Scientist: The target is a bacterial FeoA family protein, with this sequence: MQPLHTIEEGASCQVQRIDGDTRFISRITSVGITPGCTIKVLRNKPFAPILVYSRDTVLAINKNEANRLLVKGDG

The starting design is a 77-residue minibinder: GFRIAFMWDEEDHSSSVAARDQRHYARFYRQRAESIEDTARRRRLSERQWWRLVQRVVDRVEAEAAAAVAAEEAANQ

Predicted starting complex, target first:
């Protein structure tokens, strides 16, 4: 189980846990990121927000918030 | 349909250099989001066409944001 921002570009992962207060969890779930969902990392550059794809949505998440999304790789 | 959403705390005014640089990226992505969504809605793009459009816009934003970061660094010397 690892933070989202450590997943390589092009890899898929499954959300395991969302760490944060109620406001953060509500925000992230409202855009479609929930435990159990699968997301694909599209861009992951060191100084840029991480881009992910889930369902029909491309989502840009800053690295500070991506640290709170704990995921497991497909392998 | 296809959408772009941004996950930012707009009131987060963290002073770190990393946060400053990420705000440049957020600004350029936000500026482009309405255009991408409007194009997808109006053109009825296939999934492959949508994906190529997103990749092209992301590449452009990365270049624009990197230039803004570099300009800010130069101004601070």
């Amino acid at each position: 189980m690892q933070p989202l921002h450590t997943i390589e570009e092009g890899a898929s992962c499954q959300v395991q846990r969302i760490d944060g207060d109620t406001r953060f969890i509500s925000r992230i779930t409202s855009v479609g990121i929930t435990p159990g969902c699968t997301i694909k990392v599209l861009r992951n550059k060191p100084f840029a927000p991480i881009l992910v794809y889930s369902r029909d949505t491309v989502l840009a998440i800053n690295k500070n918030e991506a640290n709170r999304l704990l995921v497991k790789g497909d392998g | 349909g296809f959408r772009i959403a941004f996950m930012w705390d707009e009131e987060d005014h963290s002073s770190s250099v990393a946060a400053r640089d990420q705000r440049h990226y957020a600004r350029f992505y936000r500026q482009r989001a309405e255009s991408i969504e409007d194009t997808a809605r109006r053109r009825r793009l296939s999934e492959r066409q949508w994906w190529r459009l997103v990749q092209r816009v992301v590449d452009r934003v990365e270049a624009e944001a990197a230039a803004a970061v570099a300009a800010e660094e130069a101004a601070n010397q």

All structures and binding changes here are computed predictions, not measurements.

In the first round, what does Q22L do in the binder's first helix?

Colleague: It is expected to hurt, so the start remains the working design. Leucine gives up glutamine's ability to form side-chain hydrogen bonds, but neither version has a reliable placement on the target, so I can't point to a lost contact.

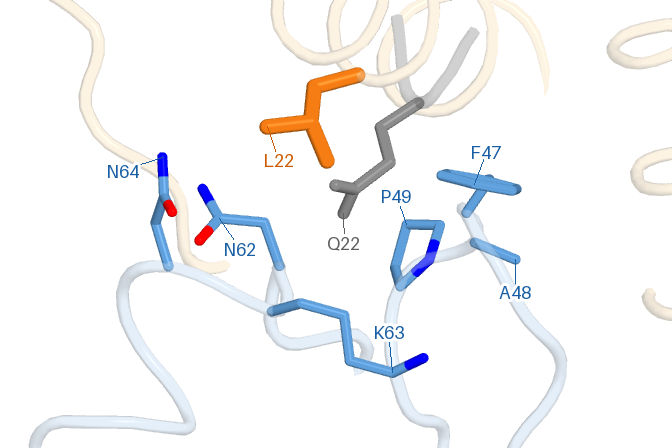
Q22L is shown with target Phe47, Pro49, Asn62 and Lys63, the old side chain in gray, the new one in orange and the target's residues in blue. Dashes in these pictures mark polar contacts in a single prediction; the text goes by what most predictions agree on, which may be fewer bonds.

Scientist: What about I4V/E62M, in the binder's strand and second helix?

Colleague: Predicted binding is reduced, and both swaps are dropped. One shortens a branched side chain and the other removes a negative charge. With the docking uncertain and the two made together, neither can be singled out.

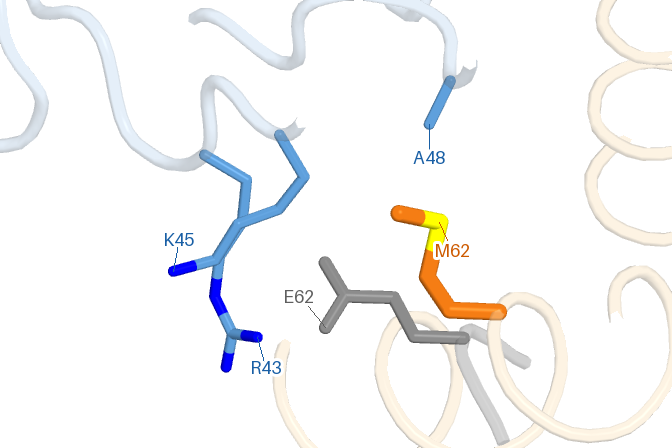
The E62M swap is shown with target Arg43, Lys45 and Ala48.

Scientist: And F6M, in the strand?

Colleague: Predicted binding is essentially unchanged, so the binder keeps Phe6. A flexible hydrophobic chain replaces an aromatic ring, and it remains unclear how the proteins meet.

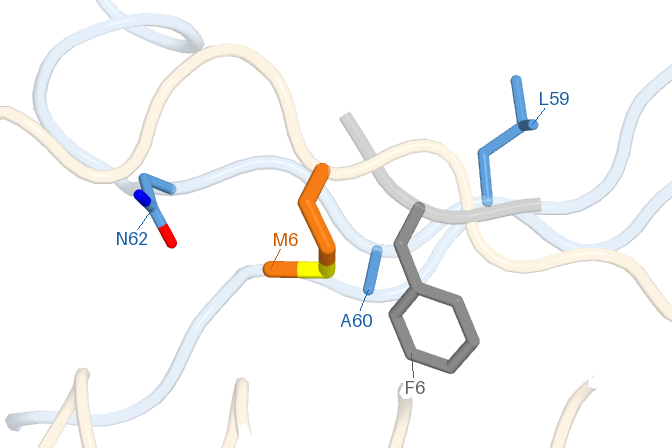
F6M is shown with target Leu59, Ala60 and Asn62.

Scientist: How does Y29K fare in the first helix?

Colleague: That swap is expected to hurt, and the binder retains Tyr29. Lysine trades a broad ring for a flexible, positively charged chain. Losing the ring may matter, though there is no trustworthy complex to check that against.

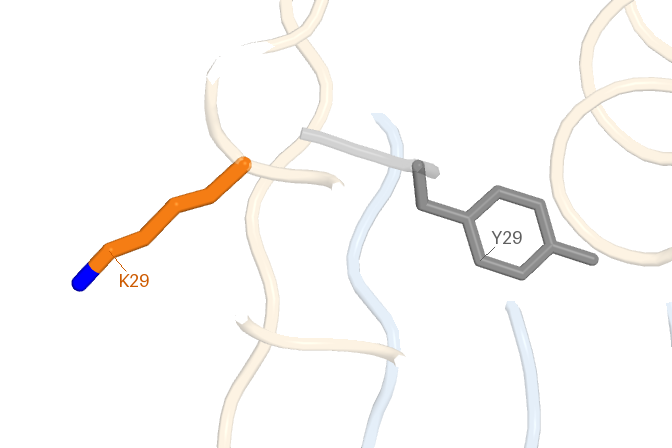
Y29K is shown with the old binder laid onto the new pose and no target residue close enough to draw.

Scientist: What happens with G1Q, at the binder's N-terminus?

Colleague: It makes little difference to predicted binding and isn't kept. This loop position gains a polar side chain, but the binder still has no well-defined place on the target.

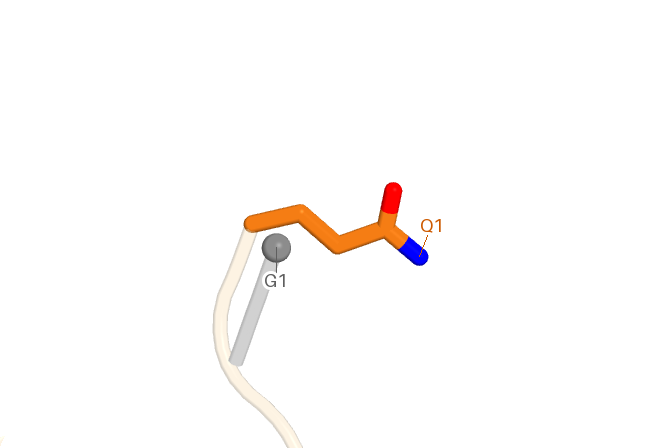
G1Q is shown with no target residue near enough to draw.

Scientist: And V54I, in the second helix?

Colleague: Predicted binding stays about level, so the binder keeps Val54. Isoleucine is a similarly branched hydrophobe with one more carbon, and the docking is unresolved with either.

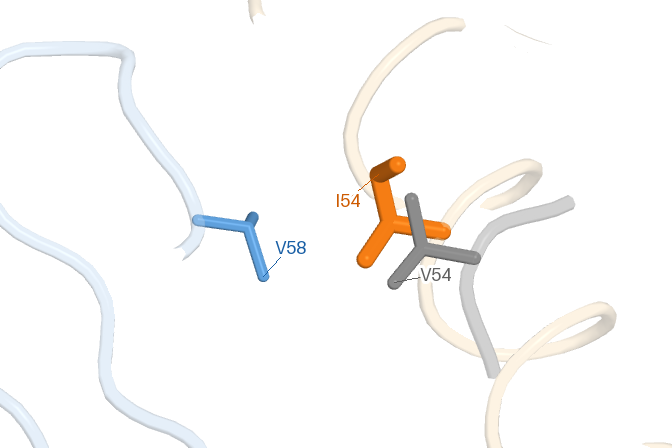
V54I is shown with target Val58.

Scientist: What does A5V do in the strand?

Colleague: It is expected neither to help nor to hurt, and the start is still the working design. Valine generally suits strands better than alanine does, but that doesn't yield a dependable binding arrangement here.

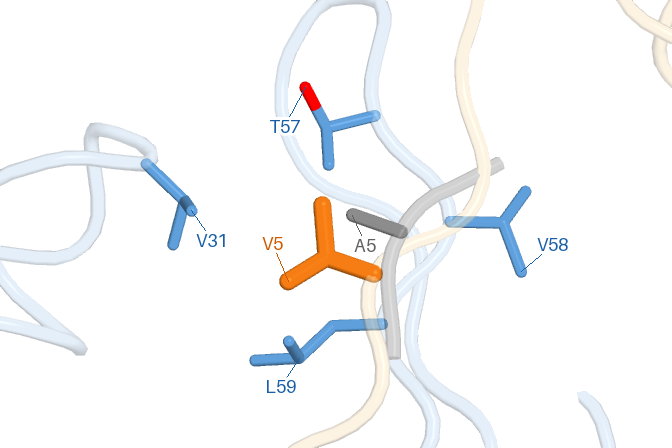
A5V is shown with target Val31, Thr57, Val58 and Leu59.

Scientist: This round has a swap in each helix, A18E/W51L. How does it go?

Colleague: Predicted binding is improved, and the pair enters the working design. The previously uncertain complex now has a credible arrangement, in which binder Leu51 rests against Tyr53 on a target strand. Binder Glu18 has no consistent partner. Leucine may fit beside the tyrosine where bulky tryptophan cannot, while glutamate could suit an exposed helix surface. Since the swaps come together, I can't credit either alone.

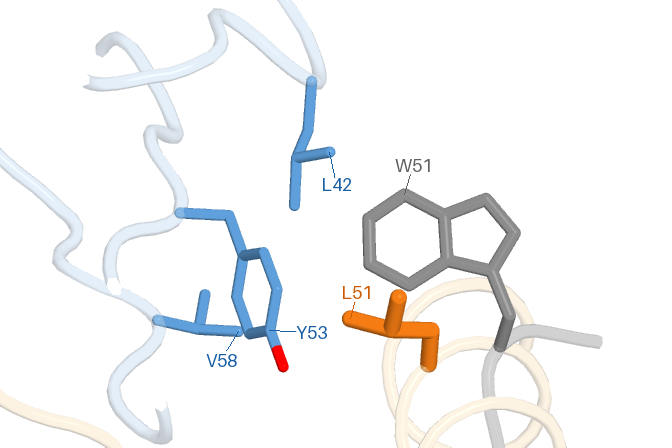
The W51L swap is shown with target Leu42, Tyr53 and Val58.

Scientist: What about A26F, in the first helix?

Colleague: It is expected to help, and it carries forward. Binder Ala26 makes no lasting contact, whereas Phe26 reaches target Pro49, Ala60, Ile61 and Asn62. The ring plausibly fills space that a methyl group leaves empty, covering nonpolar surface where a target strand meets neighboring loops. Elsewhere, binder Asp21 comes against target Phe47, while binder Glu62 loses its packing with target Arg43.

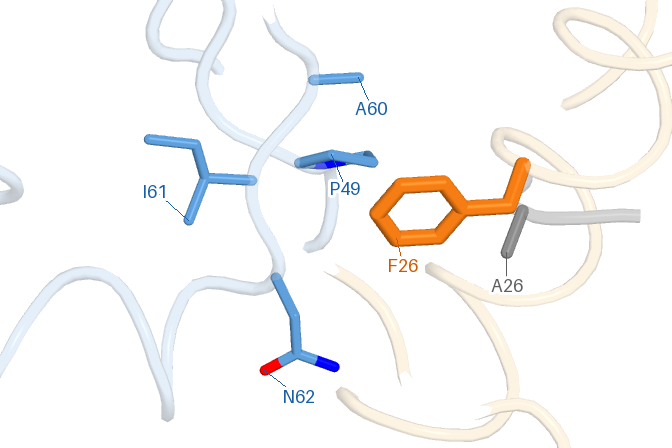
A26F is shown with target Pro49, Ala60, Ile61 and Asn62.

Scientist: And Y29F, about a turn along that helix?

Colleague: This improves predicted binding and joins the working design. Binder Tyr29 lies against target Leu51; Phe29 keeps that contact and adds target Ala60. Both partners are nonpolar, so a ring without the hydroxyl probably sits more comfortably there. A preference for hydrophobic character would also fit the earlier setback with lysine.

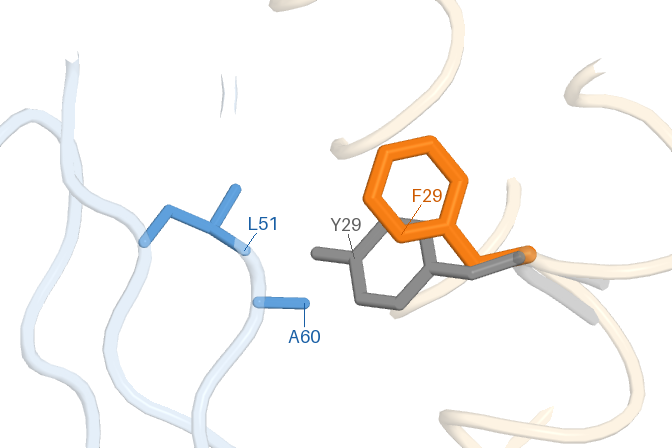
Y29F is shown with target Leu51 and Ala60.

Scientist: What comes of E18D, also in the first helix?

Colleague: Predicted binding is about the same, so the binder keeps Glu18. Glutamate only grazes target Phe47 and Lys63, and the shorter aspartate brushes just Phe47. Binder Trp8 gains contact with target Asn62 but loses a backbone hydrogen bond to target Glu65. Position 18 seems too peripheral for the acid's length to matter much.

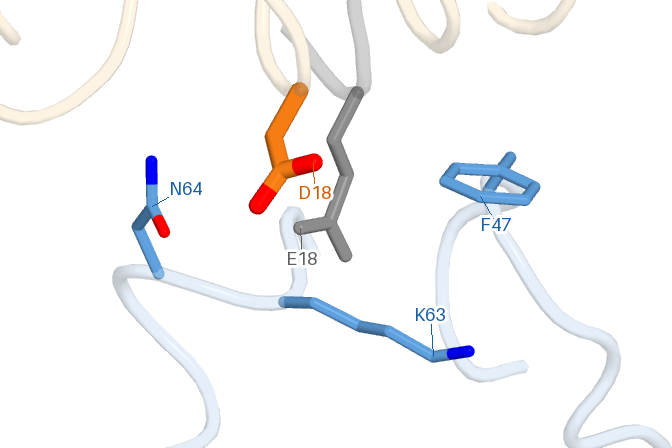
E18D is shown with target Phe47, Lys63 and Asn64.

Scientist: How about F26W?

Colleague: It reduces predicted binding, and Phe26 stays in the working design. Tryptophan meets the same target residues, Pro49, Ala60, Ile61 and Asn62, but other contacts suffer. Binder Trp8 loses its backbone hydrogen bond to target Glu65, binder Gln22 loses its hydrogen bond to the backbone of target Lys63, and binder Phe29 comes away from target Leu51. My inference is that alanine underfills this site, while tryptophan is large enough to disturb the surrounding fit.

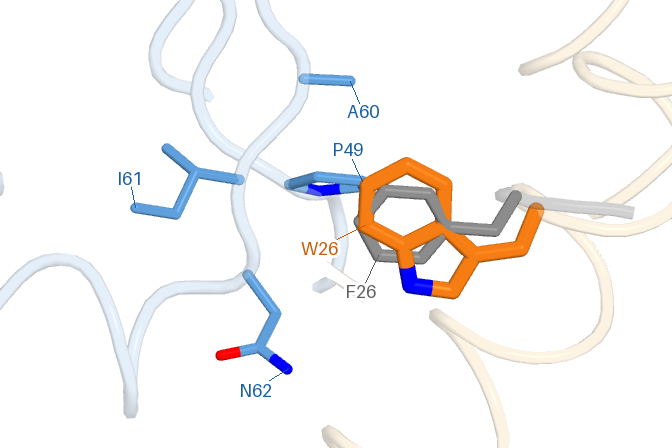
F26W is shown with target Pro49, Ala60, Ile61 and Asn62.

Scientist: What does W8E do in the loop after the binder's strand?

Colleague: The swap is expected to help and is kept. Binder Trp8 makes backbone hydrogen bonds to target Arg27 and Glu65. Glu8 has only light contact with those residues and target Asn62, though the backbone bond to Arg27 appears to persist. The gains lie elsewhere: binder Glu10 forms salt bridges with Arg23 and Arg27 on a target helix, and binder Gln22 hydrogen-bonds to target Asn62. Replacing the bulky ring with an acid may let the loop settle nearer that positive patch.

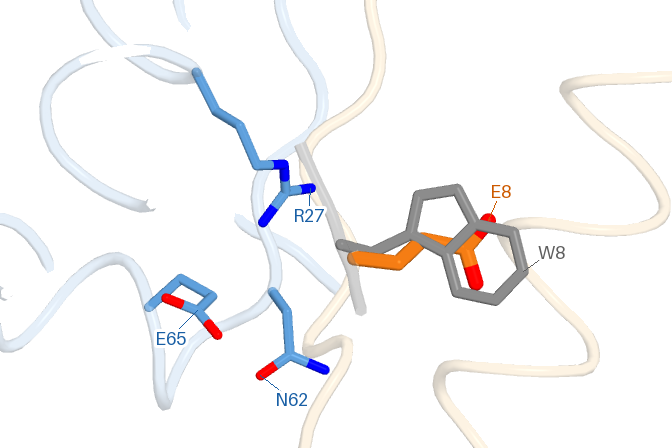
W8E is shown with target Arg27, Asn62 and Glu65.

Scientist: And D21Y, back in the first helix?

Colleague: Predicted binding improves, so the working design takes Tyr21. The aspartate touches target Phe47, while tyrosine lies against both Phe47 and Ala48. An aromatic ring probably suits this nonpolar target loop better than a carboxylate, which is costly to shield from water. The improvement comes even though binder Tyr25 loses contact with target Ala48.

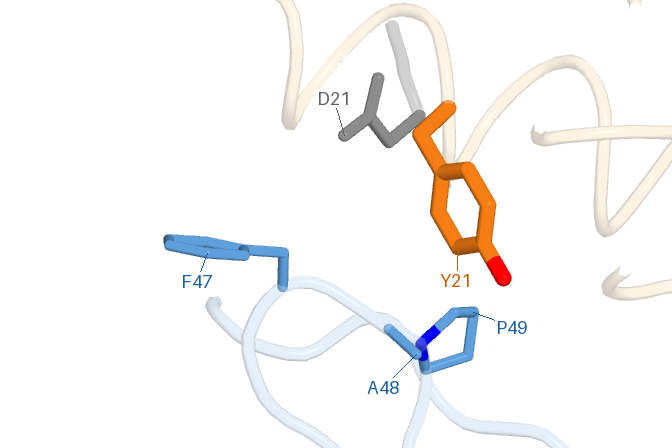
D21Y is shown with target Phe47, Ala48 and Pro49.

Scientist: What about M7I, in the strand?

Colleague: Predicted binding is effectively unchanged, and the binder keeps Met7. Methionine nestles among target Phe24, Arg27, Ile28, Leu59 and Ile61. Isoleucine loses Phe24, retains the others and picks up target Glu65. Both form backbone hydrogen bonds with target Ala60 and Asn62. Preserving that pairing and most of the hydrophobic contact may be why either serves.

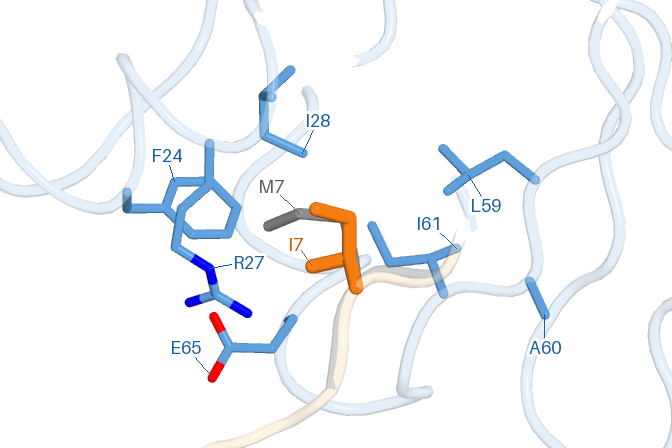
M7I is shown with target Phe24, Arg27, Ile28, Leu59, Ile61 and Glu65.

Scientist: How does W50V fare in the second helix?

Colleague: It leaves predicted binding roughly where it is, so binder Trp50 stays. Tryptophan leans on target Val58, whereas valine finds no regular partner. Binder Phe2 shifts from target Asp56 to Val58, perhaps compensating, and binder Glu10 loses its salt bridge with target Arg27. The contacts don't fully explain why these losses are tolerated.

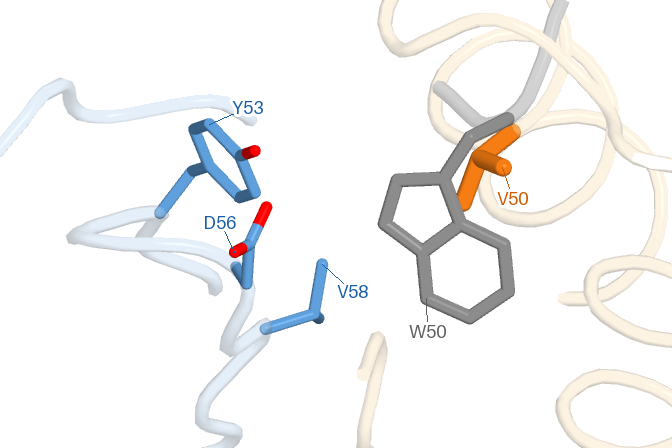
W50V is shown with target Tyr53, Asp56 and Val58.

Scientist: And F2K, in the loop before the strand?

Colleague: No real change in binding is predicted, and the swap is set aside. Binder Phe2 rests against target Asp56. Lysine offers an opposite charge but only skims that aspartate, without forming a salt bridge. Meanwhile, binder Leu51 gains contact with target Leu42, which might offset the lost packing.

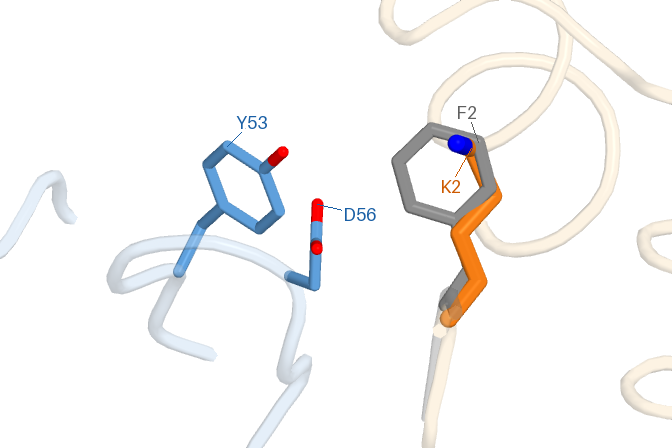
F2K is shown with target Tyr53 and Asp56.

Scientist: Which design comes out best overall?

Colleague: The working design carrying W8E/A18E/D21Y/A26F/Y29F/W51L. Its predicted binding is far better than the start's, and its interface is modelled with confidence.

Its sequence is: GFRIAFMEDEEDHSSSVEARYQRHYFRFFRQRAESIEDTARRRRLSERQWLRLVQRVVDRVEAEAAAAVAAEEAANQ

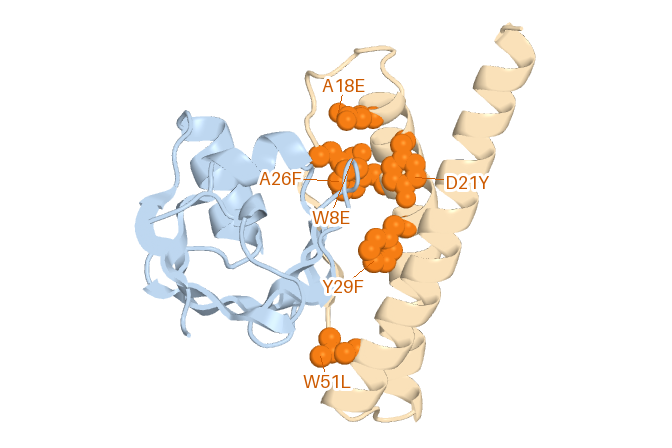
The whole final complex is shown with the target in pale blue, the binder in pale orange and the side chains that differ from the start as orange spheres.

Scientist: So what does this target want from a binder?

Colleague: The predictions favor a paired strand with hydrophobic packing around it. Binder Arg3, Ala5 and Met7 make backbone hydrogen bonds along target Asp56, Val58, Ala60 and Asn62. Binder position 7 also tucks a hydrophobic side chain between the target's helix and strand, with methionine and isoleucine doing about equally well.

On the binder's first helix, they favor aromatic rings matched to the space: tyrosine at 21 against target Phe47 and Ala48, phenylalanine at 26 against target Pro49 and Ala60 through Asn62, and phenylalanine at 29 against target Leu51 and Ala60. Among these rings, binder Gln22 supplies hydrogen bonds to target Asn62 and Lys63.

On the second helix, binder Leu51 and Glu47 meet target Tyr53, although the leucine's benefit is never separated from that of A18E. Acidic side chains face the target's basic patches: binder Glu10 pairs with target Arg23 and Arg27, binder Asp59 with target Arg43, and binder Glu62 with target Arg43 and Lys45.

The predictions argue against tryptophan at binder position 8, alanine or tryptophan at 26, and charges facing nonpolar surface, such as aspartate at 21. Lysine at 29 and leucine at 22 also look unfavorable, though those rounds lack a reliable structure. The swaps tried at binder positions 2 and 50 barely move predicted binding, which suggests more freedom there than along the aromatic face of the first helix.